The binder covered a mostly helical face of a eukaryotic cyclin-like domain-containing protein. Leucine, valine and tyrosine side chains make up much of this surface, with aspartates, arginines and short loops around them. The binder was a 70-residue helical minibinder. All structures and binding effects below were computed, and none is an experimental result.

Target sequence: MQKESRTVTLQNGKRRIQQLASQMNLNQHCVDTAFNFFKMAVSKQMTRGRKHTHVIAACLYLTCRAEKTPHMLLDFSDVLQVNVYTLGRTYLHLAKELCINLPDVGQ

Starting binder: MTLEEAFEIFGDEGLYEAFKEELDKDKPDPEKAIRLLRKQYNILRRQGEYRKAKAVKVLIEEFEKKRREQ

Modelled complex:
């Protein structure tokens, strides 16, 4: 019985990120950025016990927030037919574990 | 429904705030957000997530009430 290797997980993740990004009209820069987030998530074992589709969508949504695109969490929920609670929890967990914050060097 | 009741049903303050922010912004198309949220209500009902569906419905109603008062 074969378990999925890290290499296969990343290859499949990249392909699925490209597919979802195409559906959302996101450019290649967003794909590359989201894939970097996905690689980090896999390294932190965040795909264990979670659907990879949810992690992939969270990576793309995090990218949309960082790049300030107009995409909503609700857009990803609608495309994937995943309830917004499930997707939102995955996104917040991802953002927390990756230490992704907006810089607030405030004045 | 009050903010505290909605927060308890969502079970995550960060999730509630992210969700509310998507609805409360002066967005170019707030009707799209409401339409998508109504779809989420139906999805949650179909999945048997009745408390979460009710919280979504209350958020829609609070948002629509706020628009009428403006």
């Amino acid at each position: 019985m074969q378990k999925e290797s890290r290499t296969v997980t990343l290859q499949n993740g990249k392909r699925r990120i490209q597919q979802l990004a195409s559906q959302m009209n996101l450019n290649q820069h967003c794909v590359d950025t989201a894939f970097n987030f996905f690689k980090m998530a896999v390294s932190k074992q965040m795909t264990r016990g979670r659907k990879h589709t949810h992690v992939i969508a969270a990576c793309l949504y995090l990218t949309c927030r960082a790049e300030k695109t107009p995409h909503m969490l609700l857009d990803f929920s609608d495309v994937l037919q995943v309830n917004v609670y499930t997707l939102g929890r995955t996104y917040l967990h991802l953002a927390k574990e990756l230490c992704i914050n907006l810089p607030d060097v405030g004045q | 429904m009050t903010l505290e009741e909605a927060f308890e049903i969502f079970g995550d303050e960060g999730l509630y705030e992210a969700f509310k922010e998507e609805l409360d912004k002066d967005k170019p198309d707030p009707e799209k957000a409401i339409r998508l949220l109504r779809k989420q209500y139906n999805i949650l009902r179909r999945q048997g997530e009745y408390r979460k569906a009710k919280a979504v419905k209350v958020l829609i109603e609070e948002f629509e009430k706020k628009r009428r008062e403006q």

Of the residues discussed, those numbered up to 56 belong to the binder, and those from 61 upward to the target. Each variant was built on the running best and compared with it.

## Variant 1: Leu37Phe and Gln40His

With Leu37Phe and Gln40His adopted, the binder was predicted to bind far more loosely. Both sit in helix 3. Leu37 had rested on the target's Leu74, while Gln40 lay against Asn83 and Val84 and hydrogen-bonded to the Val84 backbone. The variant could not be placed reliably. Rigid rings may fit poorly here, though the two mutations were not separated.

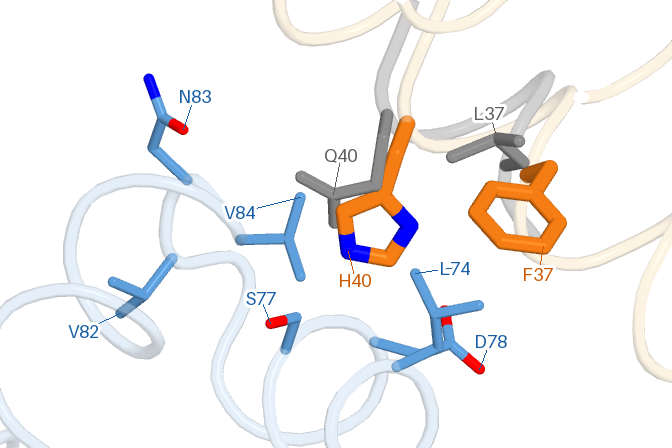
Leu37Phe and Gln40His near target Leu74, Asn83 and Val84, with old side chains gray, new ones orange and target residues blue. These views use one predicted model apiece and draw its polar contacts as dashes; only those that persist from model to model count as bonds in the text.

## Variant 2: Gln40Arg

As for Gln40Arg alone, predicted binding was much weaker. Again no trustworthy pose emerged. Glutamine's neutral amide can both donate and accept hydrogen bonds, and the longer, charged arginine probably could not reproduce its fit against the target's Val84 backbone.

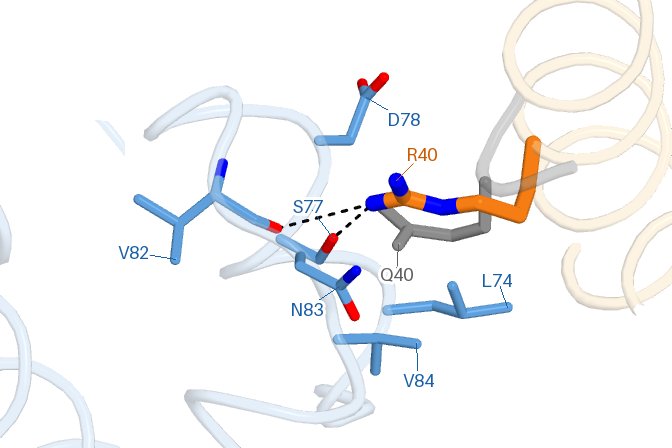
Gln40Arg near target Ser77, Asn83 and Val84.

## Variant 3: Glu22Arg

Glu22Arg left the modelled binder about as sticky as before. In helix 2, Glu22 had touched the target's Met72 and hydrogen-bonded to Tyr61 and the Leu73 backbone. Arginine bonded instead to the backbone of Thr69 and His71, close to the like charge of Arg65. That a charge reversal was tolerated suggests the glutamate contributed little overall.

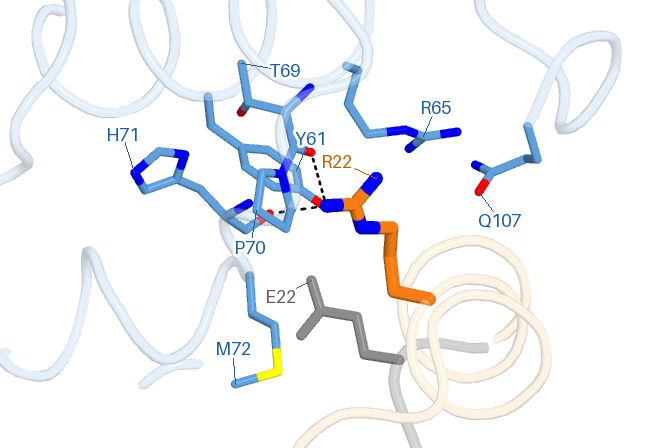
Glu22Arg near target Tyr61, Arg65, Thr69 and His71.

## Variant 4: Glu22Asn and Lys32Arg

The predicted effect of Glu22Asn with Lys32Arg was roughly neutral. Asn22 gave up the glutamate's hydrogen bonds and only grazed the target's Met72 and Leu74. In helix 3, Arg32 kept the salt bridge to Asp75 but lost lysine's contact with Met72. Binder Val56 also reached Tyr85. The starting design remained the running best.

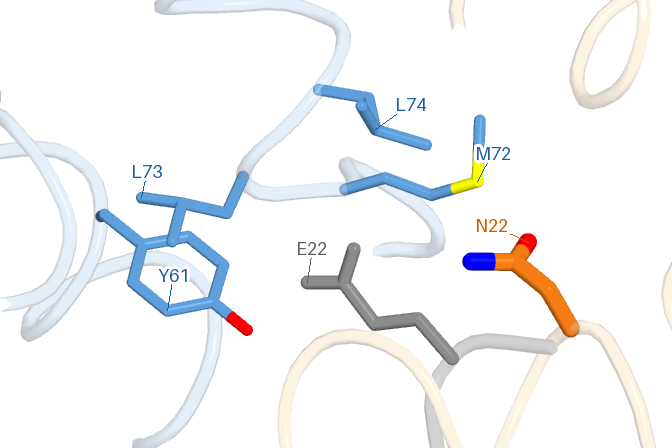
Glu22Asn near target Tyr61, Met72, Leu73 and Leu74.

## Variant 5: Glu22Leu and Lys52Arg

Once Glu22Leu and Lys52Arg were in place, the binder was predicted to bind more tightly, and this became the running best. Leu22 traded hydrogen bonds for nonpolar contact with the target's Met72 and Leu74, a plausible match for those greasy side chains. In helix 4, Arg52 still leaned on Tyr85 but lost the hydrogen bond from its own backbone. The pose shifted, letting binder Glu21 bond to Tyr61 and Gln40 to Ser77.

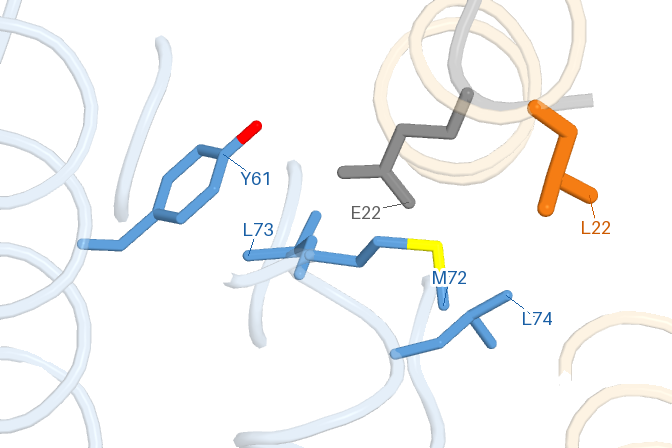
Glu22Leu near target Tyr61, Met72, Leu73 and Leu74.

## Variant 6: Arg52Lys

Regarding the reversion Arg52Lys, predicted binding was far tighter, and it was carried forward. Lys52 regained the backbone hydrogen bond to the target's Tyr85, despite lying near positive Arg89. The pose moved again. Glu13, in binder helix 1, now lay against Tyr85 and engaged Arg89 through both a salt bridge and a backbone-to-backbone hydrogen bond, while Glu21 left Tyr61.

Only Glu22Leu now differed from the start, so it accounted for the net gain. Leu22 itself merely brushed Met72 and Leu74 in this pose, so it may have acted through how the binder was seated.

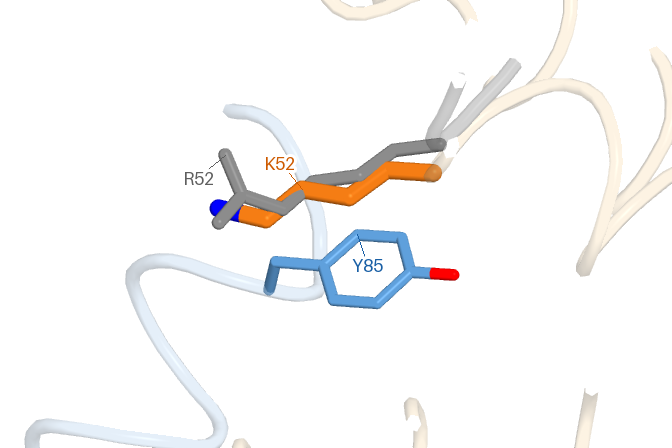
Arg52Lys beside target Tyr85.

## Variant 7: Leu22Asp and Ile43Leu

Leu22Asp with Ile43Leu made the modelled binder far less sticky. Asp22 touched the target's Met72 and bonded to the Leu73 backbone. Leu43, in helix 3, met Val82 and Asn83, where isoleucine had only skimmed Asn83. These local gains came with the loss of Glu13's hold on Tyr85 and Arg89, which may have mattered more.

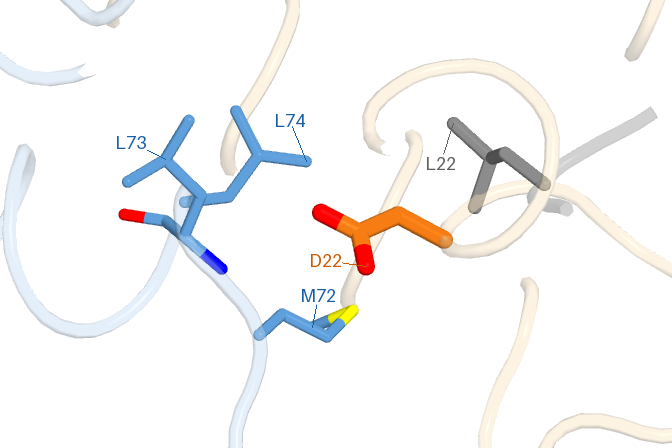
Leu22Asp near target Met72, Leu73 and Leu74.

## Variant 8: Ile9Met and Leu36Met

The computed effect of Ile9Met with Leu36Met was strongly negative. Ile9, in helix 1, had lain against the target's Tyr85, whereas methionine found no lasting partner. Met36, in helix 3, kept leucine's contacts with Leu74 and Asp78. Glu13 again lost Tyr85 and Arg89. The contacts point toward helix 1, but neither mutation was tried alone.

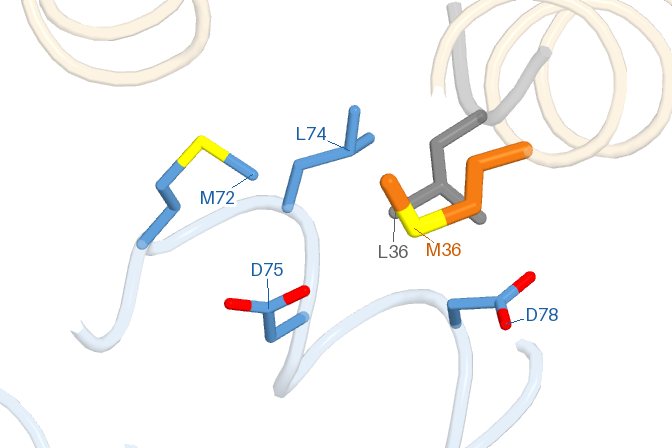
Leu36Met near target Leu74, Asp75 and Asp78.

## Variant 9: Asp12Trp and Glu13Tyr

With Asp12Trp and Glu13Tyr introduced into helix 1, the binder was expected to bind much more loosely. Asp12 had hardly reached the target's Leu92, and tryptophan settled on Tyr85. Tyr13 left Tyr85 and Arg89 for Gly106 and Gln107 at the end of the target chain. Binder Phe19 also lost Val84. The new aromatic contacts apparently did not compensate for the salt bridge and packing given up.

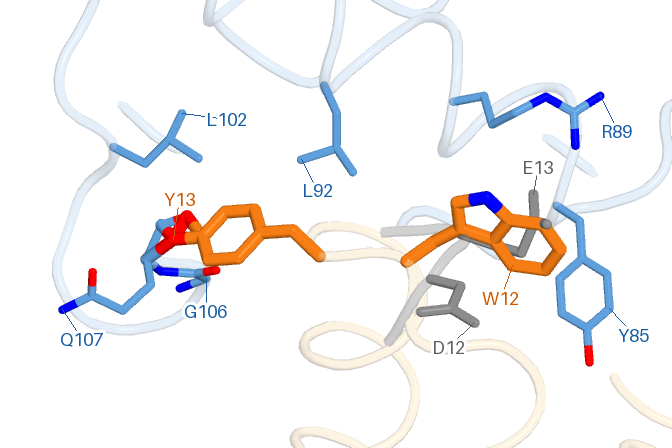
Asp12Trp and Glu13Tyr near target Tyr85, Arg89, Gly106 and Gln107, with the old binder laid onto the new pose.

## Variant 10: Ala18Leu

For Ala18Leu, the prediction was far weaker binding. Ala18, in helix 2, had only light contact with the target's Tyr61. Leucine pressed against both Tyr61 and Tyr91, but Glu13 came away from Tyr85 and Arg89. In this background, the added bulk may have been incompatible with the seating of helix 1.

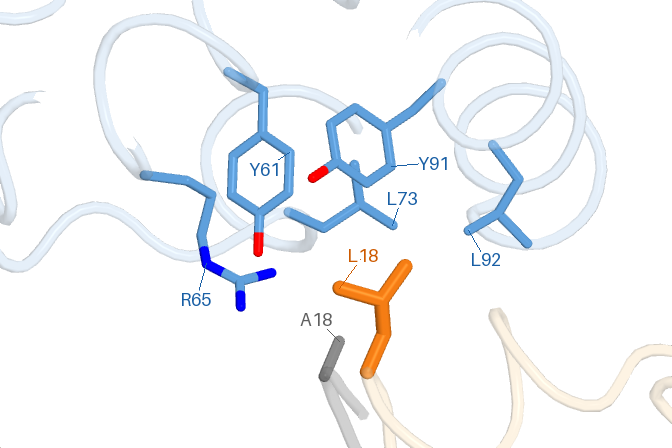
Ala18Leu near target Tyr61, Tyr91 and Leu92.

## Variant 11: Leu22Asp

Leu22Asp on its own rendered the binder much less sticky in the model. Aspartate touched the target's Met72 and hydrogen-bonded to Tyr61 and the Leu73 backbone, much as the original glutamate had. Glu13 lost Tyr85 and Arg89. This mutation was therefore enough to cause a loss like that of variant 7, even though it added hydrogen bonds.

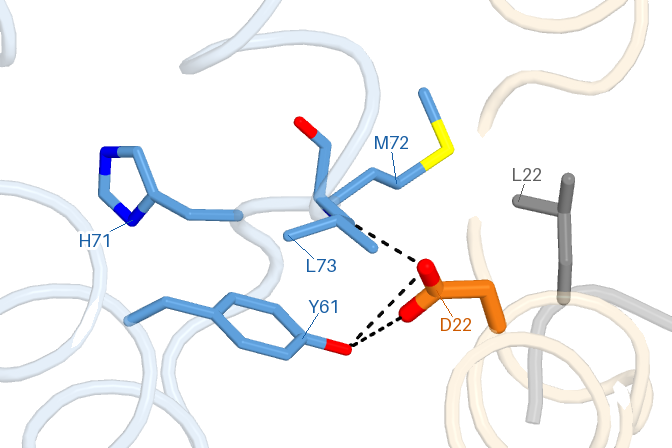
Leu22Asp near target Tyr61, Met72 and Leu73, with the old binder laid onto the new pose.

## Variant 12: Glu13Pro

The effect of Glu13Pro on predicted binding was sharply negative. Proline has neither a charge nor a backbone NH, and it restricts the chain's geometry. The contacts with the target's Tyr85 and Arg89 gave way to a faint touch on Leu92. The pose shifted, and binder Glu21 lost a salt bridge to Arg65. This supported an anchoring role for Glu13.

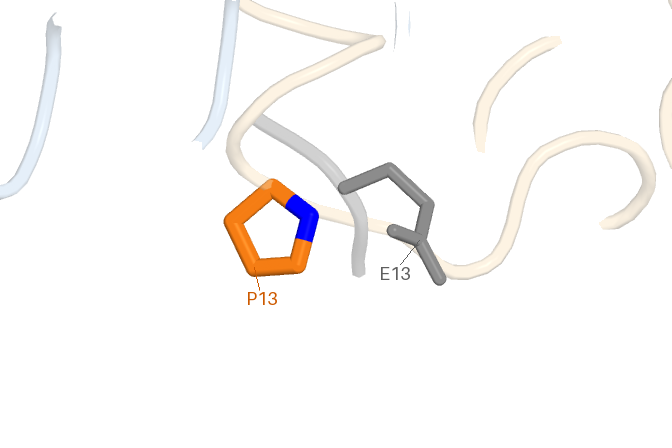
Glu13Pro, with the old binder laid onto the new pose and no target residue close enough to be drawn.

## Variant 13: Asp12Gln and Glu13Ile

After Asp12Gln and Glu13Ile went in, the binder was predicted to bind far more loosely. No dependable pose was found. Asp12 had contributed little direct contact, and isoleucine cannot form Glu13's salt bridge to the target's Arg89, so position 13 is the likelier cause.

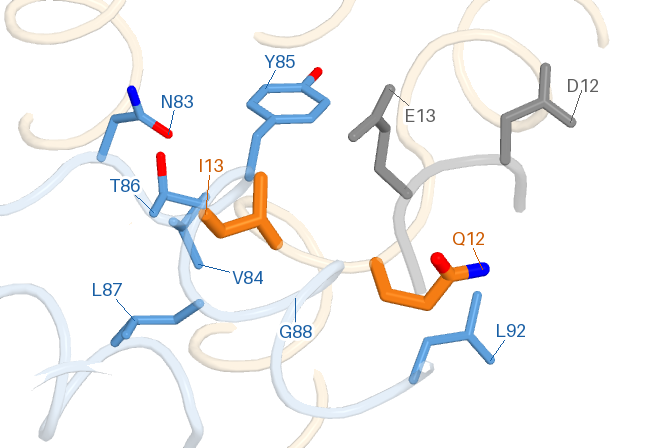
Asp12Gln and Glu13Ile near target Tyr85, Gly88 and Leu92, with the variant laid onto the earlier design's pose.

## Variant 14: Ile9Val and Ala18Leu

As for Ile9Val with Ala18Leu, predicted binding was tighter, and the pair entered the running best. The smaller Val9 only grazed the target's Tyr85. Leu18 now lay against Tyr91 and Leu92, and Leu22 settled on Leu74. Glu13 lost its backbone hydrogen bond but kept the Arg89 salt bridge and its contact with Tyr85.

Since Ala18Leu alone had fared badly, its effect depended on position 9. Trimming that side chain may have let the binder accommodate Leu18 without dislodging Glu13. Ile9Val was never tried alone.

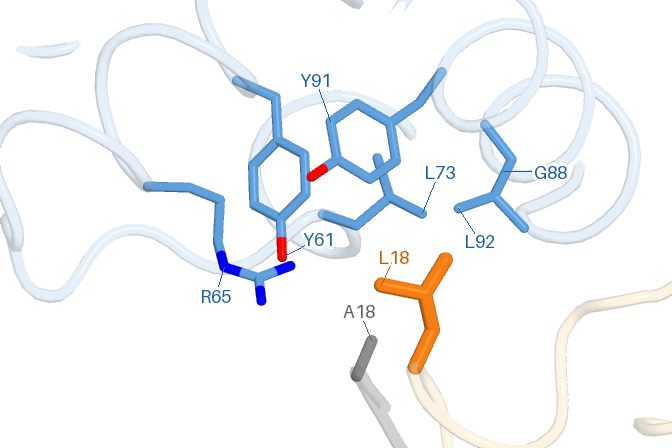
Ala18Leu near target Tyr61, Tyr91 and Leu92.

## Variant 15: Phe10Trp and Val56Leu

Phe10Trp with Val56Leu left the modelled binder far less sticky. Both original residues, in helices 1 and 4 respectively, touched the target's Tyr85. Trp10 kept that contact, Leu56 nearly lost it, and Glu13 parted from Tyr85 and Arg89. Enlarging both side chains may have crowded the space around the tyrosine.

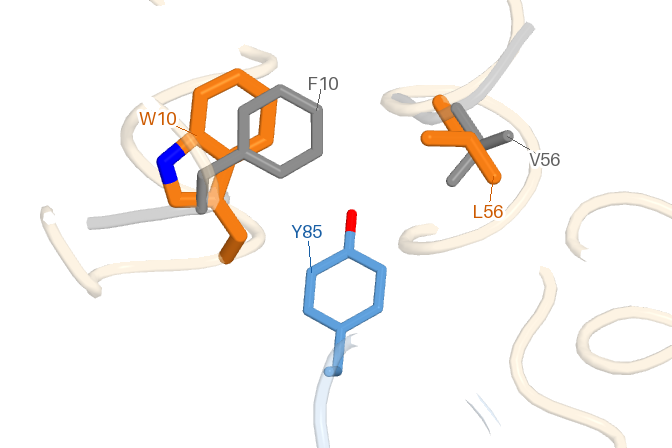
Phe10Trp and Val56Leu around target Tyr85, with the old binder laid onto the new pose.

## Variant 16: Lys32Tyr and Lys52Arg

The predicted effect of Lys32Tyr with Lys52Arg was strongly negative. Tyr32 lay against the target's Met72 and Asp75, replacing the salt bridge to Asp75 with a hydrogen bond. Arg52 stayed on Tyr85 but lost the backbone hydrogen bond and sat near the like charge of Arg89. Either mutation could have contributed.

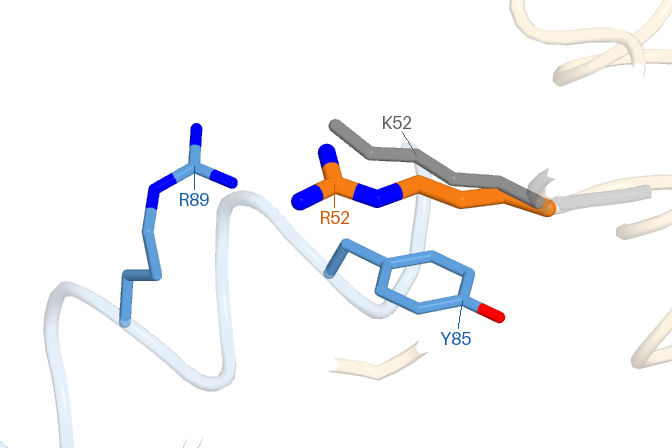
Lys52Arg near target Tyr85 and Arg89.

## Variant 17: Leu22Asp and Ala33Lys

With Leu22Asp and Ala33Lys adopted, the binder was expected to bind much more loosely. Asp22 exchanged the target's Leu74 for Met72 and hydrogen bonds to Tyr61 and the Leu73 backbone. Lys33, in helix 3, touched Met72 as alanine had. Glu13's packing and Lys52's backbone bond at Tyr85 both disappeared. Given aspartate's earlier result, little can be concluded about Lys33.

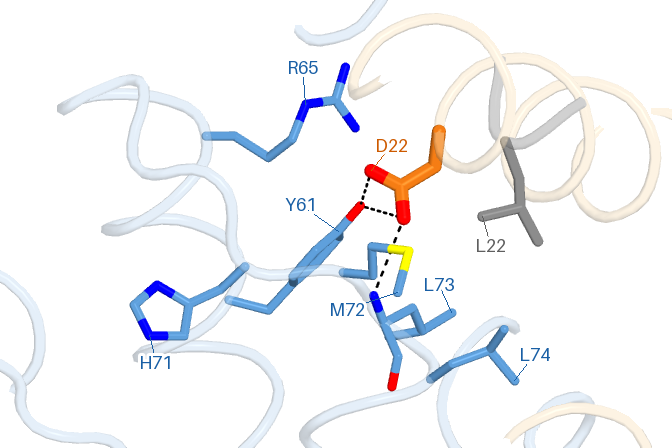
Leu22Asp near target Tyr61, Met72, Leu73 and Leu74.

## Variant 18: Glu13Gly and Leu22Asp

Regarding Glu13Gly with Leu22Asp, computed binding was far weaker. Glycine, with no side chain to offer the target's Tyr85 or Arg89, made no stable contact. Asp22 left Leu74 for Met72 and the Leu73 backbone. A salt bridge and a nonpolar contact were removed together, so their shares of the loss are unknown.

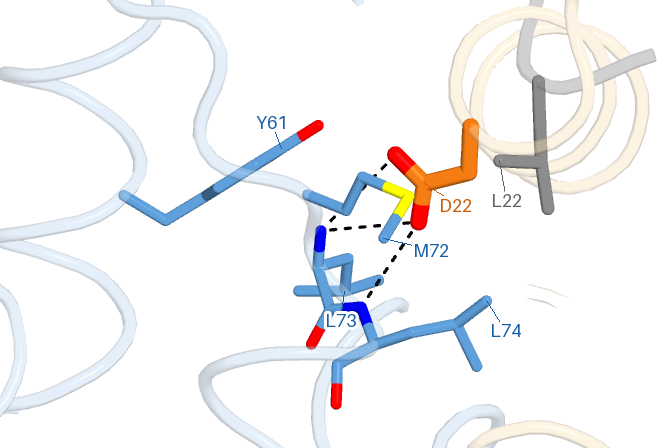
Leu22Asp near target Met72, Leu73 and Leu74.

## Variant 19: Leu22Asp and Lys52Arg

Leu22Asp with Lys52Arg made the binder much less sticky in the prediction. Asp22 touched the target's Met72 in place of Leu74, and Glu13 lost Tyr85 and Arg89. Arg52 retained both its packing and its backbone hydrogen bond with Tyr85. Arginine therefore does not always break that bond, and keeping it was not sufficient here.

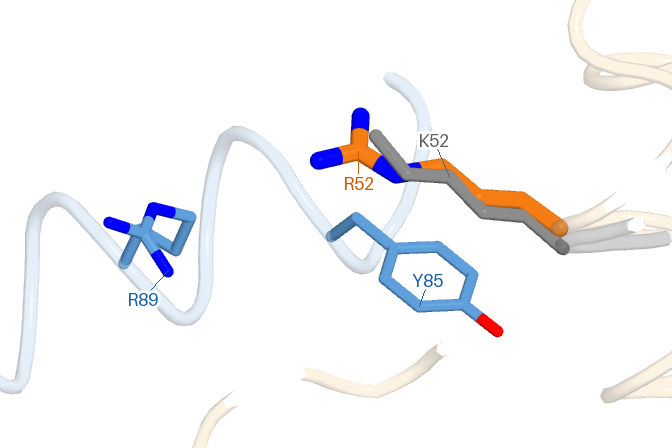
Lys52Arg near target Tyr85 and Arg89.

## What this target wants from a binder

The best design overall was variant 14, carrying Ile9Val, Ala18Leu and Glu22Leu. It had a confidently modelled interface and was predicted to bind far better than the starting binder.

Final binder: MTLEEAFEVFGDEGLYELFKELLDKDKPDPEKAIRLLRKQYNILRRQGEYRKAKAVKVLIEEFEKKRREQ

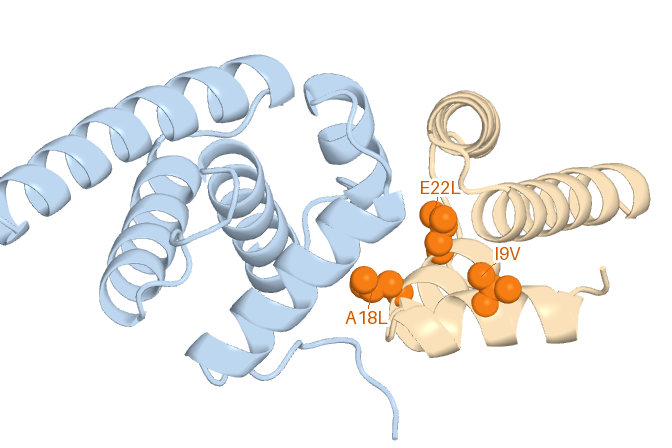
The whole final complex, with the target pale blue, the binder pale orange and side chains that differ from the start as orange spheres.

The predictions favor nonpolar cover over the target's hydrophobic patches. Binder Leu22, Leu36 and Leu37 met Leu74, Phe19 met Val84, and Leu15 and Leu18 met Leu92, with Leu18 favored only alongside Val9. The target's Tyr85 was a hub, surrounded by Phe10, Glu13, Leu15, Leu44, Lys52 and Val56.

Among polar residues, the predictions favor glutamate at 13, facing the target's Arg89, glutamine at 40, bonding to Ser77 and the Val82 and Val84 backbone, and lysine over arginine at 52. The final design also paired Glu21 with Arg65, Lys32 with Asp75, Lys39 with Asp78 and Gln47 with Asn83, though these pairings were not tested individually.

The predictions argue against aspartate at 22, arginine at 40, replacing Glu13, and enlarging positions 10 and 56 together. New local contacts repeatedly failed to help when Glu13 lost its hold on Tyr85 and Arg89, so each mutation is best judged by what it does to the whole interface.